# A nanobody against bacterial S-adenosylmethionine tRNA ribosyltransferase

The target, S-adenosylmethionine tRNA ribosyltransferase (possibly one domain of it): MNDPRLKLKNAIRTLLDERGDGKTICPSEAARAAAGSDKRGDWEPLMPTVREAAVALAASGEIVITQQGEPVDGRTARGPIRLRRS

The starting nanobody, numbered sequentially along its chain: QVQLVESGGGLAQAGGSLRLSCAASGRTSDINNVAWFRQPPGKEREFVAAGSLLTDNTYYADSVKGRFTISRDNAKNTVYLQMNSLKPEDTAVYYCAAWVGIITTRSEDWTYWGQGTQVTVSS

A model of the two together, with the target as the first chain:
């Protein structure tokens, strides 16, 4: 199985579960996990796909995409976002 | 739930080669990175090599760099460890491990483990 979008959706789910209820992650945490690396050049290319995965999870109601603690529309929000369980 | 099964271990002469396989089954979308660890006789488990299942990123312990190569076949859900120029100190039980997180050398970070395959290198 080599579907990057599914892997990144599952990375988001697992990282949020490990972080705990009410806590957030940034999208780069999922990118780093999938790349196996904290080196920017290794994970940064995955960021567009992580965003797509986050938008899909938010559309299904599994997560909330936030800025400064407030829910935002991940399709239109600009600037850094956070992800948390719904 | 991911199951990992190692194969390809056995007896080799010093200077010889072996290729280990790690076949993954189950919810393989739940893992991002695979590592090989080994446990030499009477010693603690130690990191050997690791690779991303999504990118080309690979990492090697200094003791195996240049001799061992990790690779994968995503269509077969299998990760390989090609071991060349084998030495008696490579004698160990080799374990495949996988998880969702980044590659680390700490065995306790990794979630899923195979049963291990014995590699014995005689002088």

Every structure and binding effect here was computed, so each is a presumably reasonable guess and none is a measurement.

## CDR3 and the target's G36–D38 loop

With I102E, the predicted affinity of the binder for the target fell. In CDR3, I102 had rested against the target's loop residues G36 and D38, whereas the variant could not be placed reliably. Glutamate probably suited this spot poorly because it replaced a nonpolar contact with a negative charge near an aspartate. The swap was dropped.

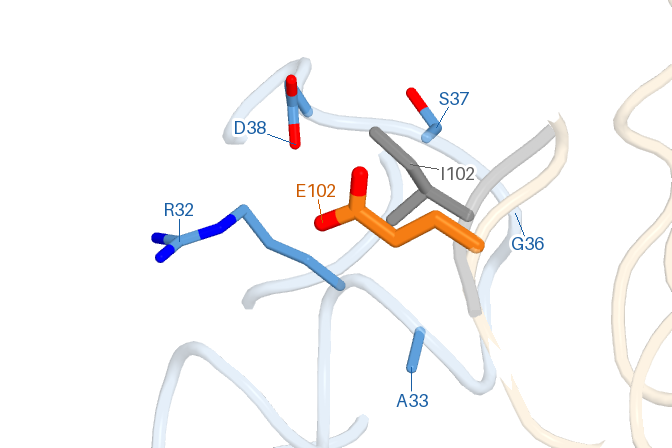
I102E, with the old side chain in gray, the new one in orange, and target residues including G36 and D38 in blue. Throughout, dashed lines are the polar contacts of just the one model drawn; only those that persist from model to model count as bonds in the text.

The modelled grip of the I103R variant on the target neither tightened nor loosened appreciably. The binder's I103 had lain against the target's G36, and arginine instead formed a salt bridge with the target's E18. One contact may simply have paid for the other, since exposed salt bridges often add little in water. The starting sequence remained the best design so far.

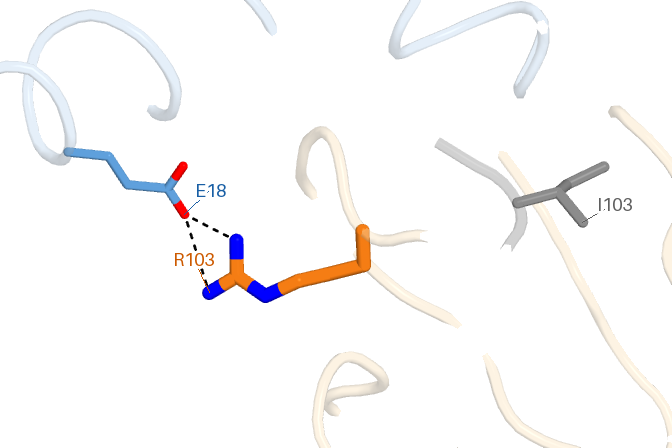
I103R and target E18, with the old binder laid onto the new pose.

## CDR2 and the neighboring loops

Predicted engagement of the target by the N57D variant waned. N57 in CDR2 had hydrogen-bonded to the backbone of the target's A35 and touched its D42. The variant had no dependable pose, but the chemistry suggested a cause: aspartate has nearly the shape of asparagine, yet would bring a negative charge up to D42. N57 was kept.

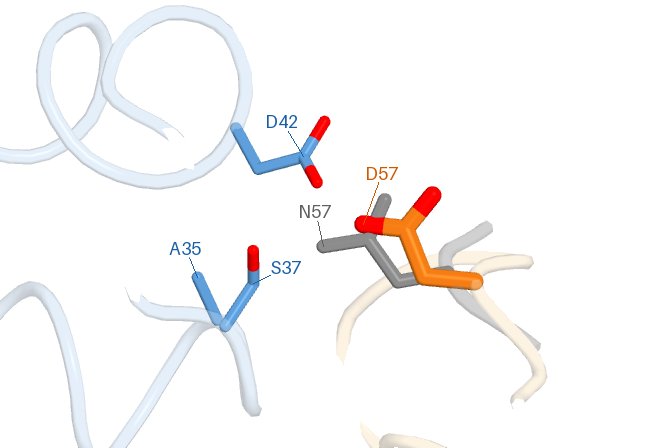
N57D with target A35, S37 and D42.

Introduced into the best design so far, L54Y produced a predicted loss in binding. The binder's L54 had sat against the target's P4 and L46, both nonpolar partners. With tyrosine the arrangement became uncertain, perhaps because the long, rigid ring did not fit between them. The candidate was set aside.

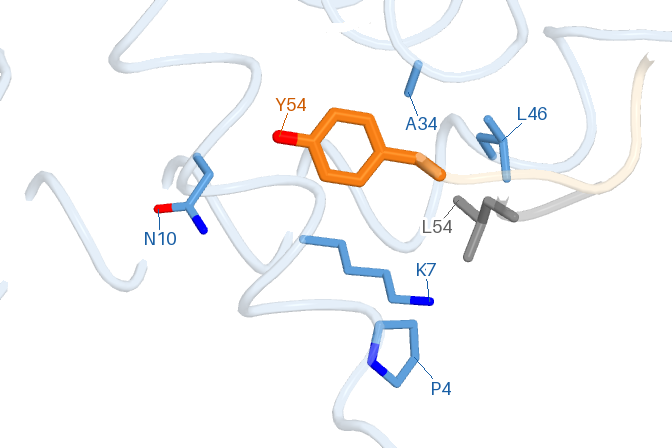
L54Y with target residues including P4, K7 and L46.

With I31E, the computed affinity dropped, and the swap was rejected. I31 in CDR1 had made a backbone hydrogen bond to the target's K7. Glutamate near a lysine might sound attractive, but no trustworthy complex emerged. Because the original bond did not use the binder's side chain, isoleucine may have mattered by holding the loop in shape.

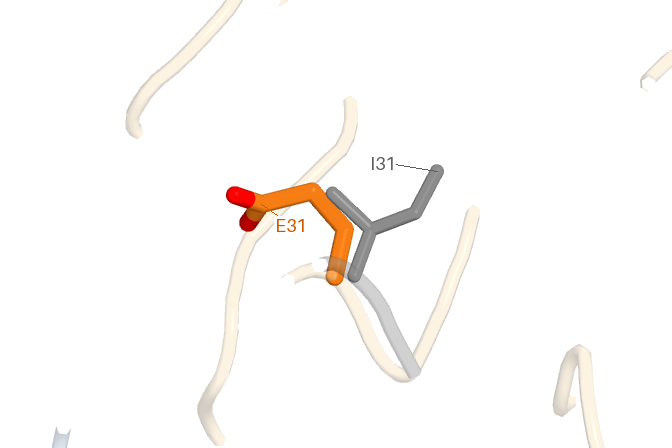
I31E, with no target residue close enough to be drawn.

The grip of the N33M/S52H/I103V variant was predicted to loosen. The binder's N33 and S52 had hydrogen-bonded to the backbone of the target's A33 and A34, respectively, while I103 touched its G36. The variant's position was unresolved. Methionine cannot replace an amide's hydrogen bonding, and histidine needs more room than serine, but no single swap could be blamed. None was kept.

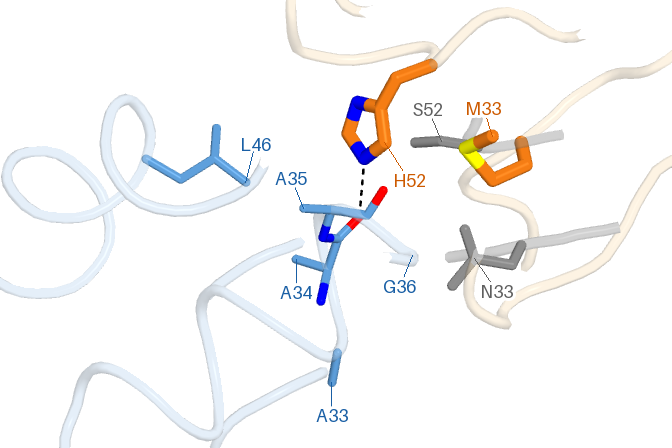
S52H and N33M with target residues including A33, A34 and A35.

Engagement by the S52G/Y59Q/G101E variant weakened in the prediction. Glycine removed the hydroxyl with which the binder's S52 reached the target's A34, and glutamine replaced Y59, which had hydrogen-bonded to the target's S37. Glutamate added bulk and charge in CDR3, where G101 had only grazed the target's A33. Any of these could have cost the candidate its settled pose, and all were discarded.

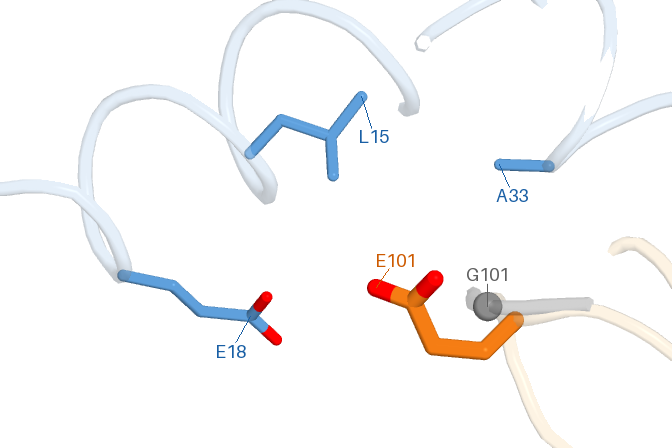
G101E with target L15, E18 and A33.

Placed in the best design so far, L53D lowered the expected binding and was not retained. L53 in CDR2 had made only glancing contact with the target's K7, yet the aspartate variant could not be docked with any certainty. So light a contact did not explain the loss; the leucine may have supported the binder's own loops.

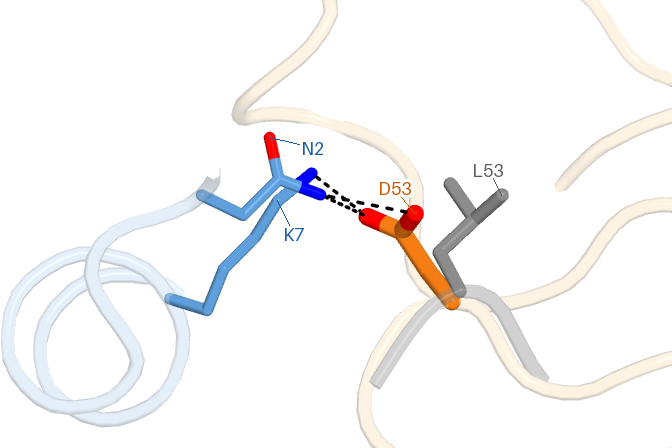
L53D with target N2 and K7.

With S52L/T55F/Y59F, the predicted affinity declined. These CDR2 swaps removed the hydroxyls of S52 and Y59, which had bonded to the target's A34 and S37, and put a ring where T55 had leaned on the target's A35. No reliable binding geometry was found. Lost hydrogen bonds and crowding were both plausible causes, and the three swaps were abandoned.

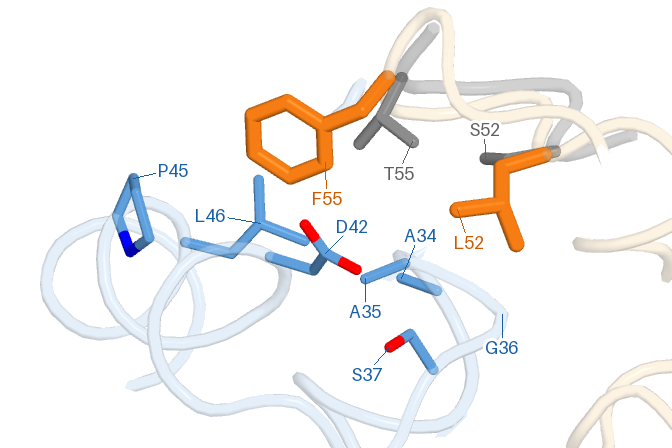
T55F and S52L near target A34, A35 and L46, with the variant laid onto the earlier design's pose.

The computed grip of the S52R/L54F/Y59F variant slackened. Again the binder gave up the groups that bonded to the target's A34 and S37, and again a ring replaced the leucine beside the target's P4 and L46. The pose was doubtful, as with L54Y, although the accompanying swaps prevented a verdict on phenylalanine itself. The starting sequence stayed in place.

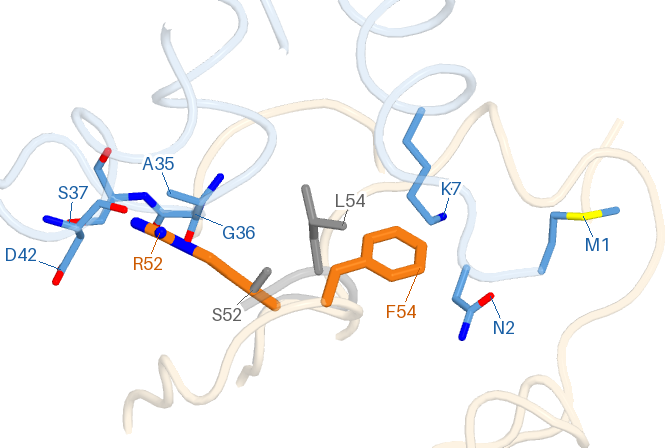
L54F and S52R near target K7, A35 and D42, with the variant laid onto the earlier design's pose.

## Around the target's A35, D42 and L46

Predicted engagement of the target by the N57V variant intensified. Valine gave up asparagine's hydrogen bond to the target's A35 backbone and lay against its S37 and D42. The binder's T55 picked up a bond to that same backbone, while S29 in CDR1 lost one to the target's N10. Taken with N57D, this suggested that a compact, uncharged side chain suited position 57, and that its hydrogen bond was replaceable. This candidate became the best design so far.

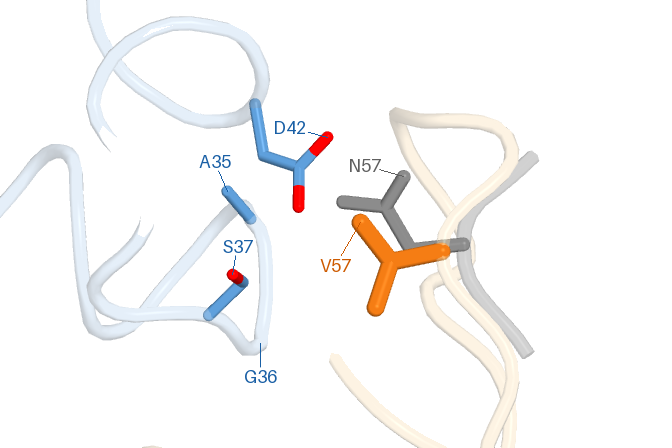
N57V with target A35, G36, S37 and D42.

Added to that design, L54I produced a loss in modelled binding. The binder's L54, which by then touched the target's P4 and K7, gave way to an isoleucine touching K7, A34 and L46. The binder's S29 also regained its bond to the target's N10. These contacts did not account for the decline, unless leaving P4 was costly. The candidate was not carried forward.

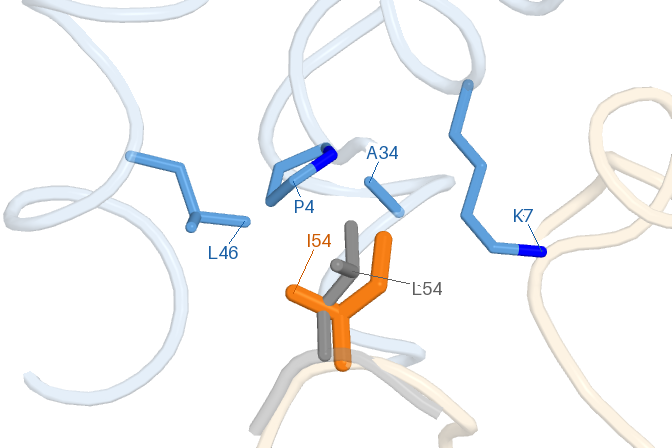
L54I with target P4, K7, A34 and L46.

With I31L, the expected affinity fell. The backbone bond to the target's K7 survived, but V100 in the binder's CDR3 lost contact with the target's A11. As with I31E, the result hinted that isoleucine had a shaping role, since even its isomer altered a contact in another loop. I31 stayed.

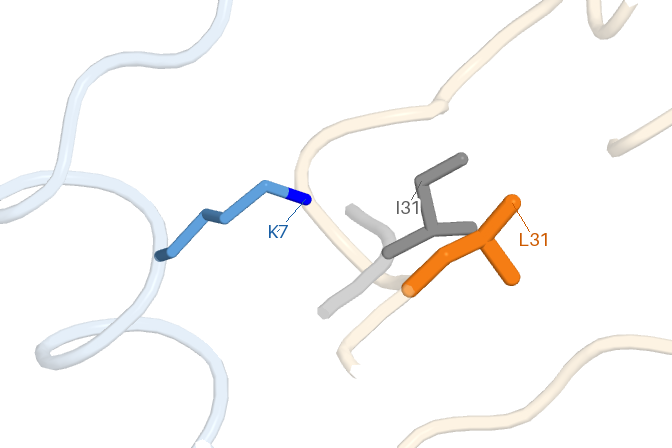
I31L with target K7.

The predicted grip of the L54I/T55V/W99R variant tightened. The binder's I54 again met the target's K7, A34 and L46. V55 lost threonine's hydrogen bond to the target's A35 but stayed against that residue and also reached L46, while the binder's S52 gained contact with A35. Neither tryptophan nor arginine at CDR3 position 99 touched the target consistently.

Exchanging threonine's hydroxyl for a methyl plausibly suited this patch of alanines and leucine. Still, the gain could not be assigned to one swap: L54I alone had been unfavorable, and W99R might have acted indirectly. All three joined N57V in the best design so far.

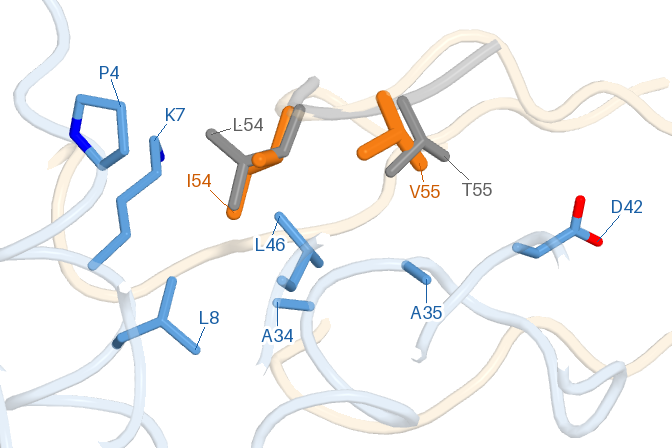
L54I and T55V with target residues including K7, A34, A35 and L46.

## Around the target's K7 and A34

Computed engagement of the target by the L53F variant waned sharply. The binder's L53 still only brushed the target's K7, yet phenylalanine left the complex without a credible arrangement. With both a charge and a larger nonpolar group faring poorly here, a requirement for leucine's shape within the binder seemed likely. L53 was retained.

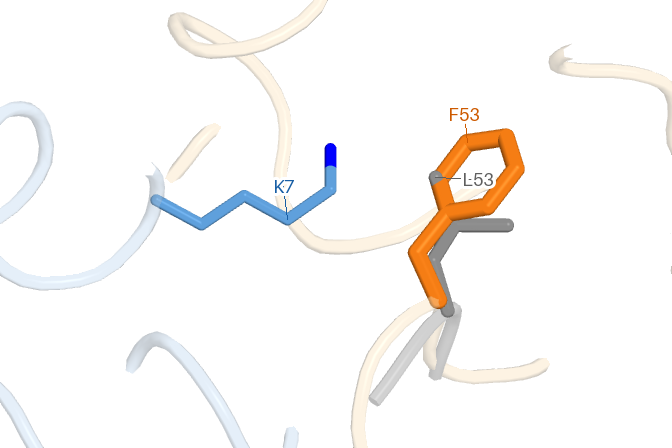
L53F with target K7.

Introduced into the best design so far, T28I/L53F/G101S produced a large predicted loss in binding. T28 in CDR1 had made a backbone hydrogen bond to the target's K7, while the binder's L53 and G101 had skimmed K7 and A33, respectively. The variant could not be positioned reliably. Because L53F alone had caused a large loss, this rejected candidate said little about the other two swaps.

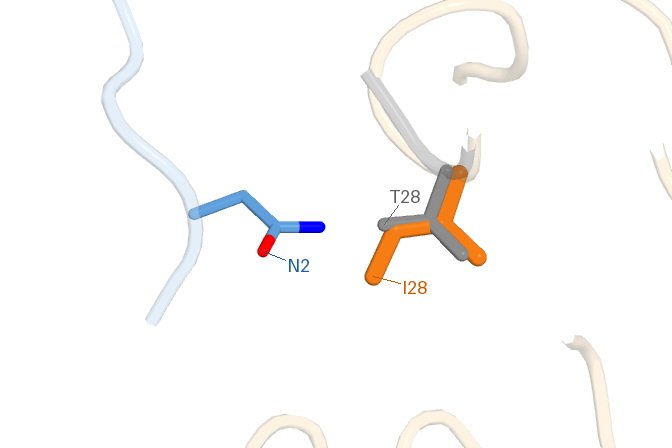
T28I with target N2.

With N32A, the predicted affinity rose substantially. Alanine at this CDR1 position touched the target's A34, just as asparagine had, and the new contacts appeared in CDR3. The binder's G101 formed a backbone-to-backbone hydrogen bond with the target's A33, and I102 gained contact with its D38. Removing a polar amide from beside a nonpolar surface probably let the loops settle more closely around the helix. This single swap was carried into the best design so far.

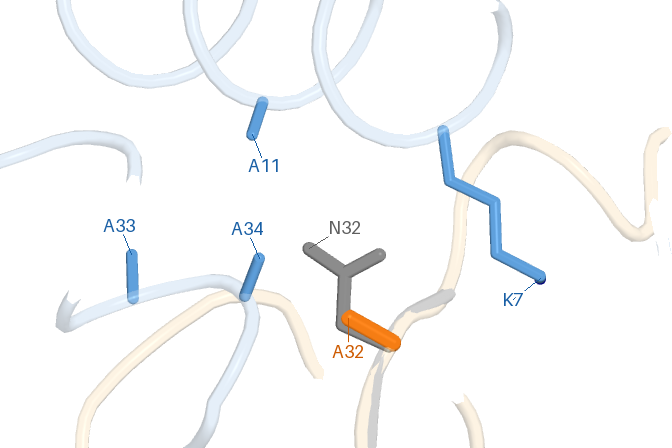
N32A with target K7, A11, A33 and A34.

The modelled grip of the S29N/L53I/V55F variant loosened greatly. The binder's S29 had touched the target's L6 and hydrogen-bonded to its N10 through both backbone and side chain. V55 had fitted against the target's A35 and L46, with L53 at the fringe of K7. No dependable pose remained. Larger side chains at 29 and 55 may have crowded close contacts, though their effects were not separated. The candidate was discarded.

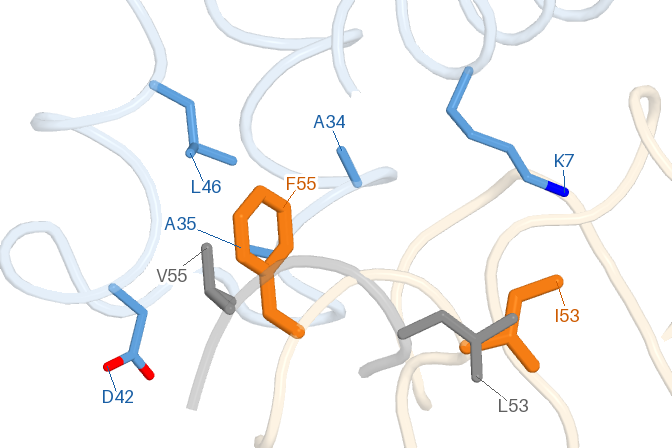
V55F and L53I with target residues including K7, A35 and L46.

Engagement of the target by the L53I variant was predicted to wane. Isoleucine kept the same faint contact with the target's K7, so the contacts offered no explanation, though a need for leucine's shape would fit. The loss was smaller than in the preceding triple, suggesting that S29N, V55F or both had added to the damage there. The swap was not adopted.

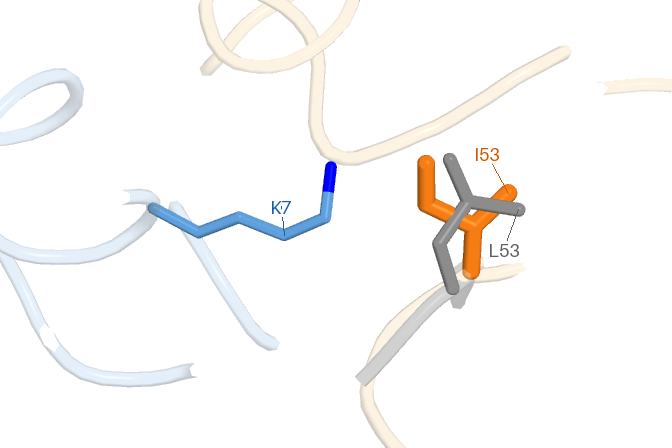
L53I with target K7.

## What this target wants from a binder

The best design overall carried N32A/L54I/T55V/N57V/W99R. It was predicted to bind far better than the start, and its interface was modelled with confidence.

Its sequence: QVQLVESGGGLAQAGGSLRLSCAASGRTSDIANVAWFRQPPGKEREFVAAGSLIVDVTYYADSVKGRFTISRDNAKNTVYLQMNSLKPEDTAVYYCAARVGIITTRSEDWTYWGQGTQVTVSS

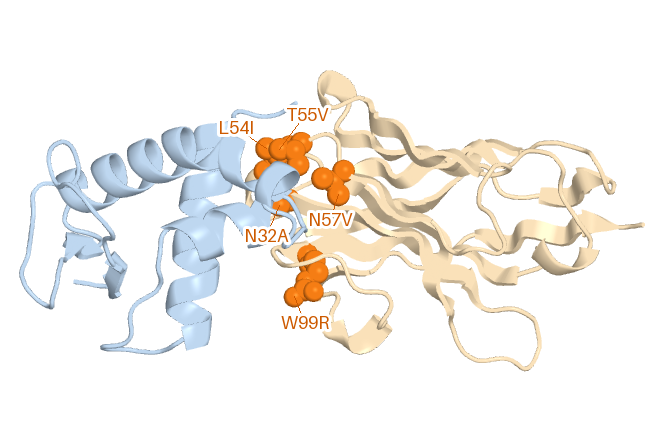
The whole final complex, with the target in pale blue, the binder in pale orange and the side chains that differ from the start as orange spheres.

The predictions favored small polar residues in CDR1 facing the target's first helix. The binder's S29 and D30 hydrogen-bonded to the target's N10, and T28 and I31 made backbone bonds to its K7. At the edge, the binder's T28 and framework N77 bonded to the target's N2, and framework N74 touched its M1.

Around the target's A33–A35, D42 and L46, the predictions favored compact nonpolar side chains. Alanine at binder position 32 gave the largest gain from a single swap, valine helped at 57, and I54 and V55 were favored as part of a set with R99. Among these, the binder's N33 and S52 supplied hydrogen bonds to the target's backbone, although neither was changed in isolation.

In CDR3, V100 met the target's A11, G101 and I103 bonded backbone to backbone with its A33 and G36, and I102 covered its R32 and G36–D38. Position 103 also tolerated arginine, without a clear benefit.

The predictions argued against acidic residues at binder positions 57 and 102, near the target's aspartates. They disfavored tyrosine at 54, and every other candidate with a ring at 54 or 55 also lost ground. Finally, they favored leaving the binder's I31 and L53 alone: although these side chains did little directly at the interface, even exchanging leucine and isoleucine lowered the predicted binding.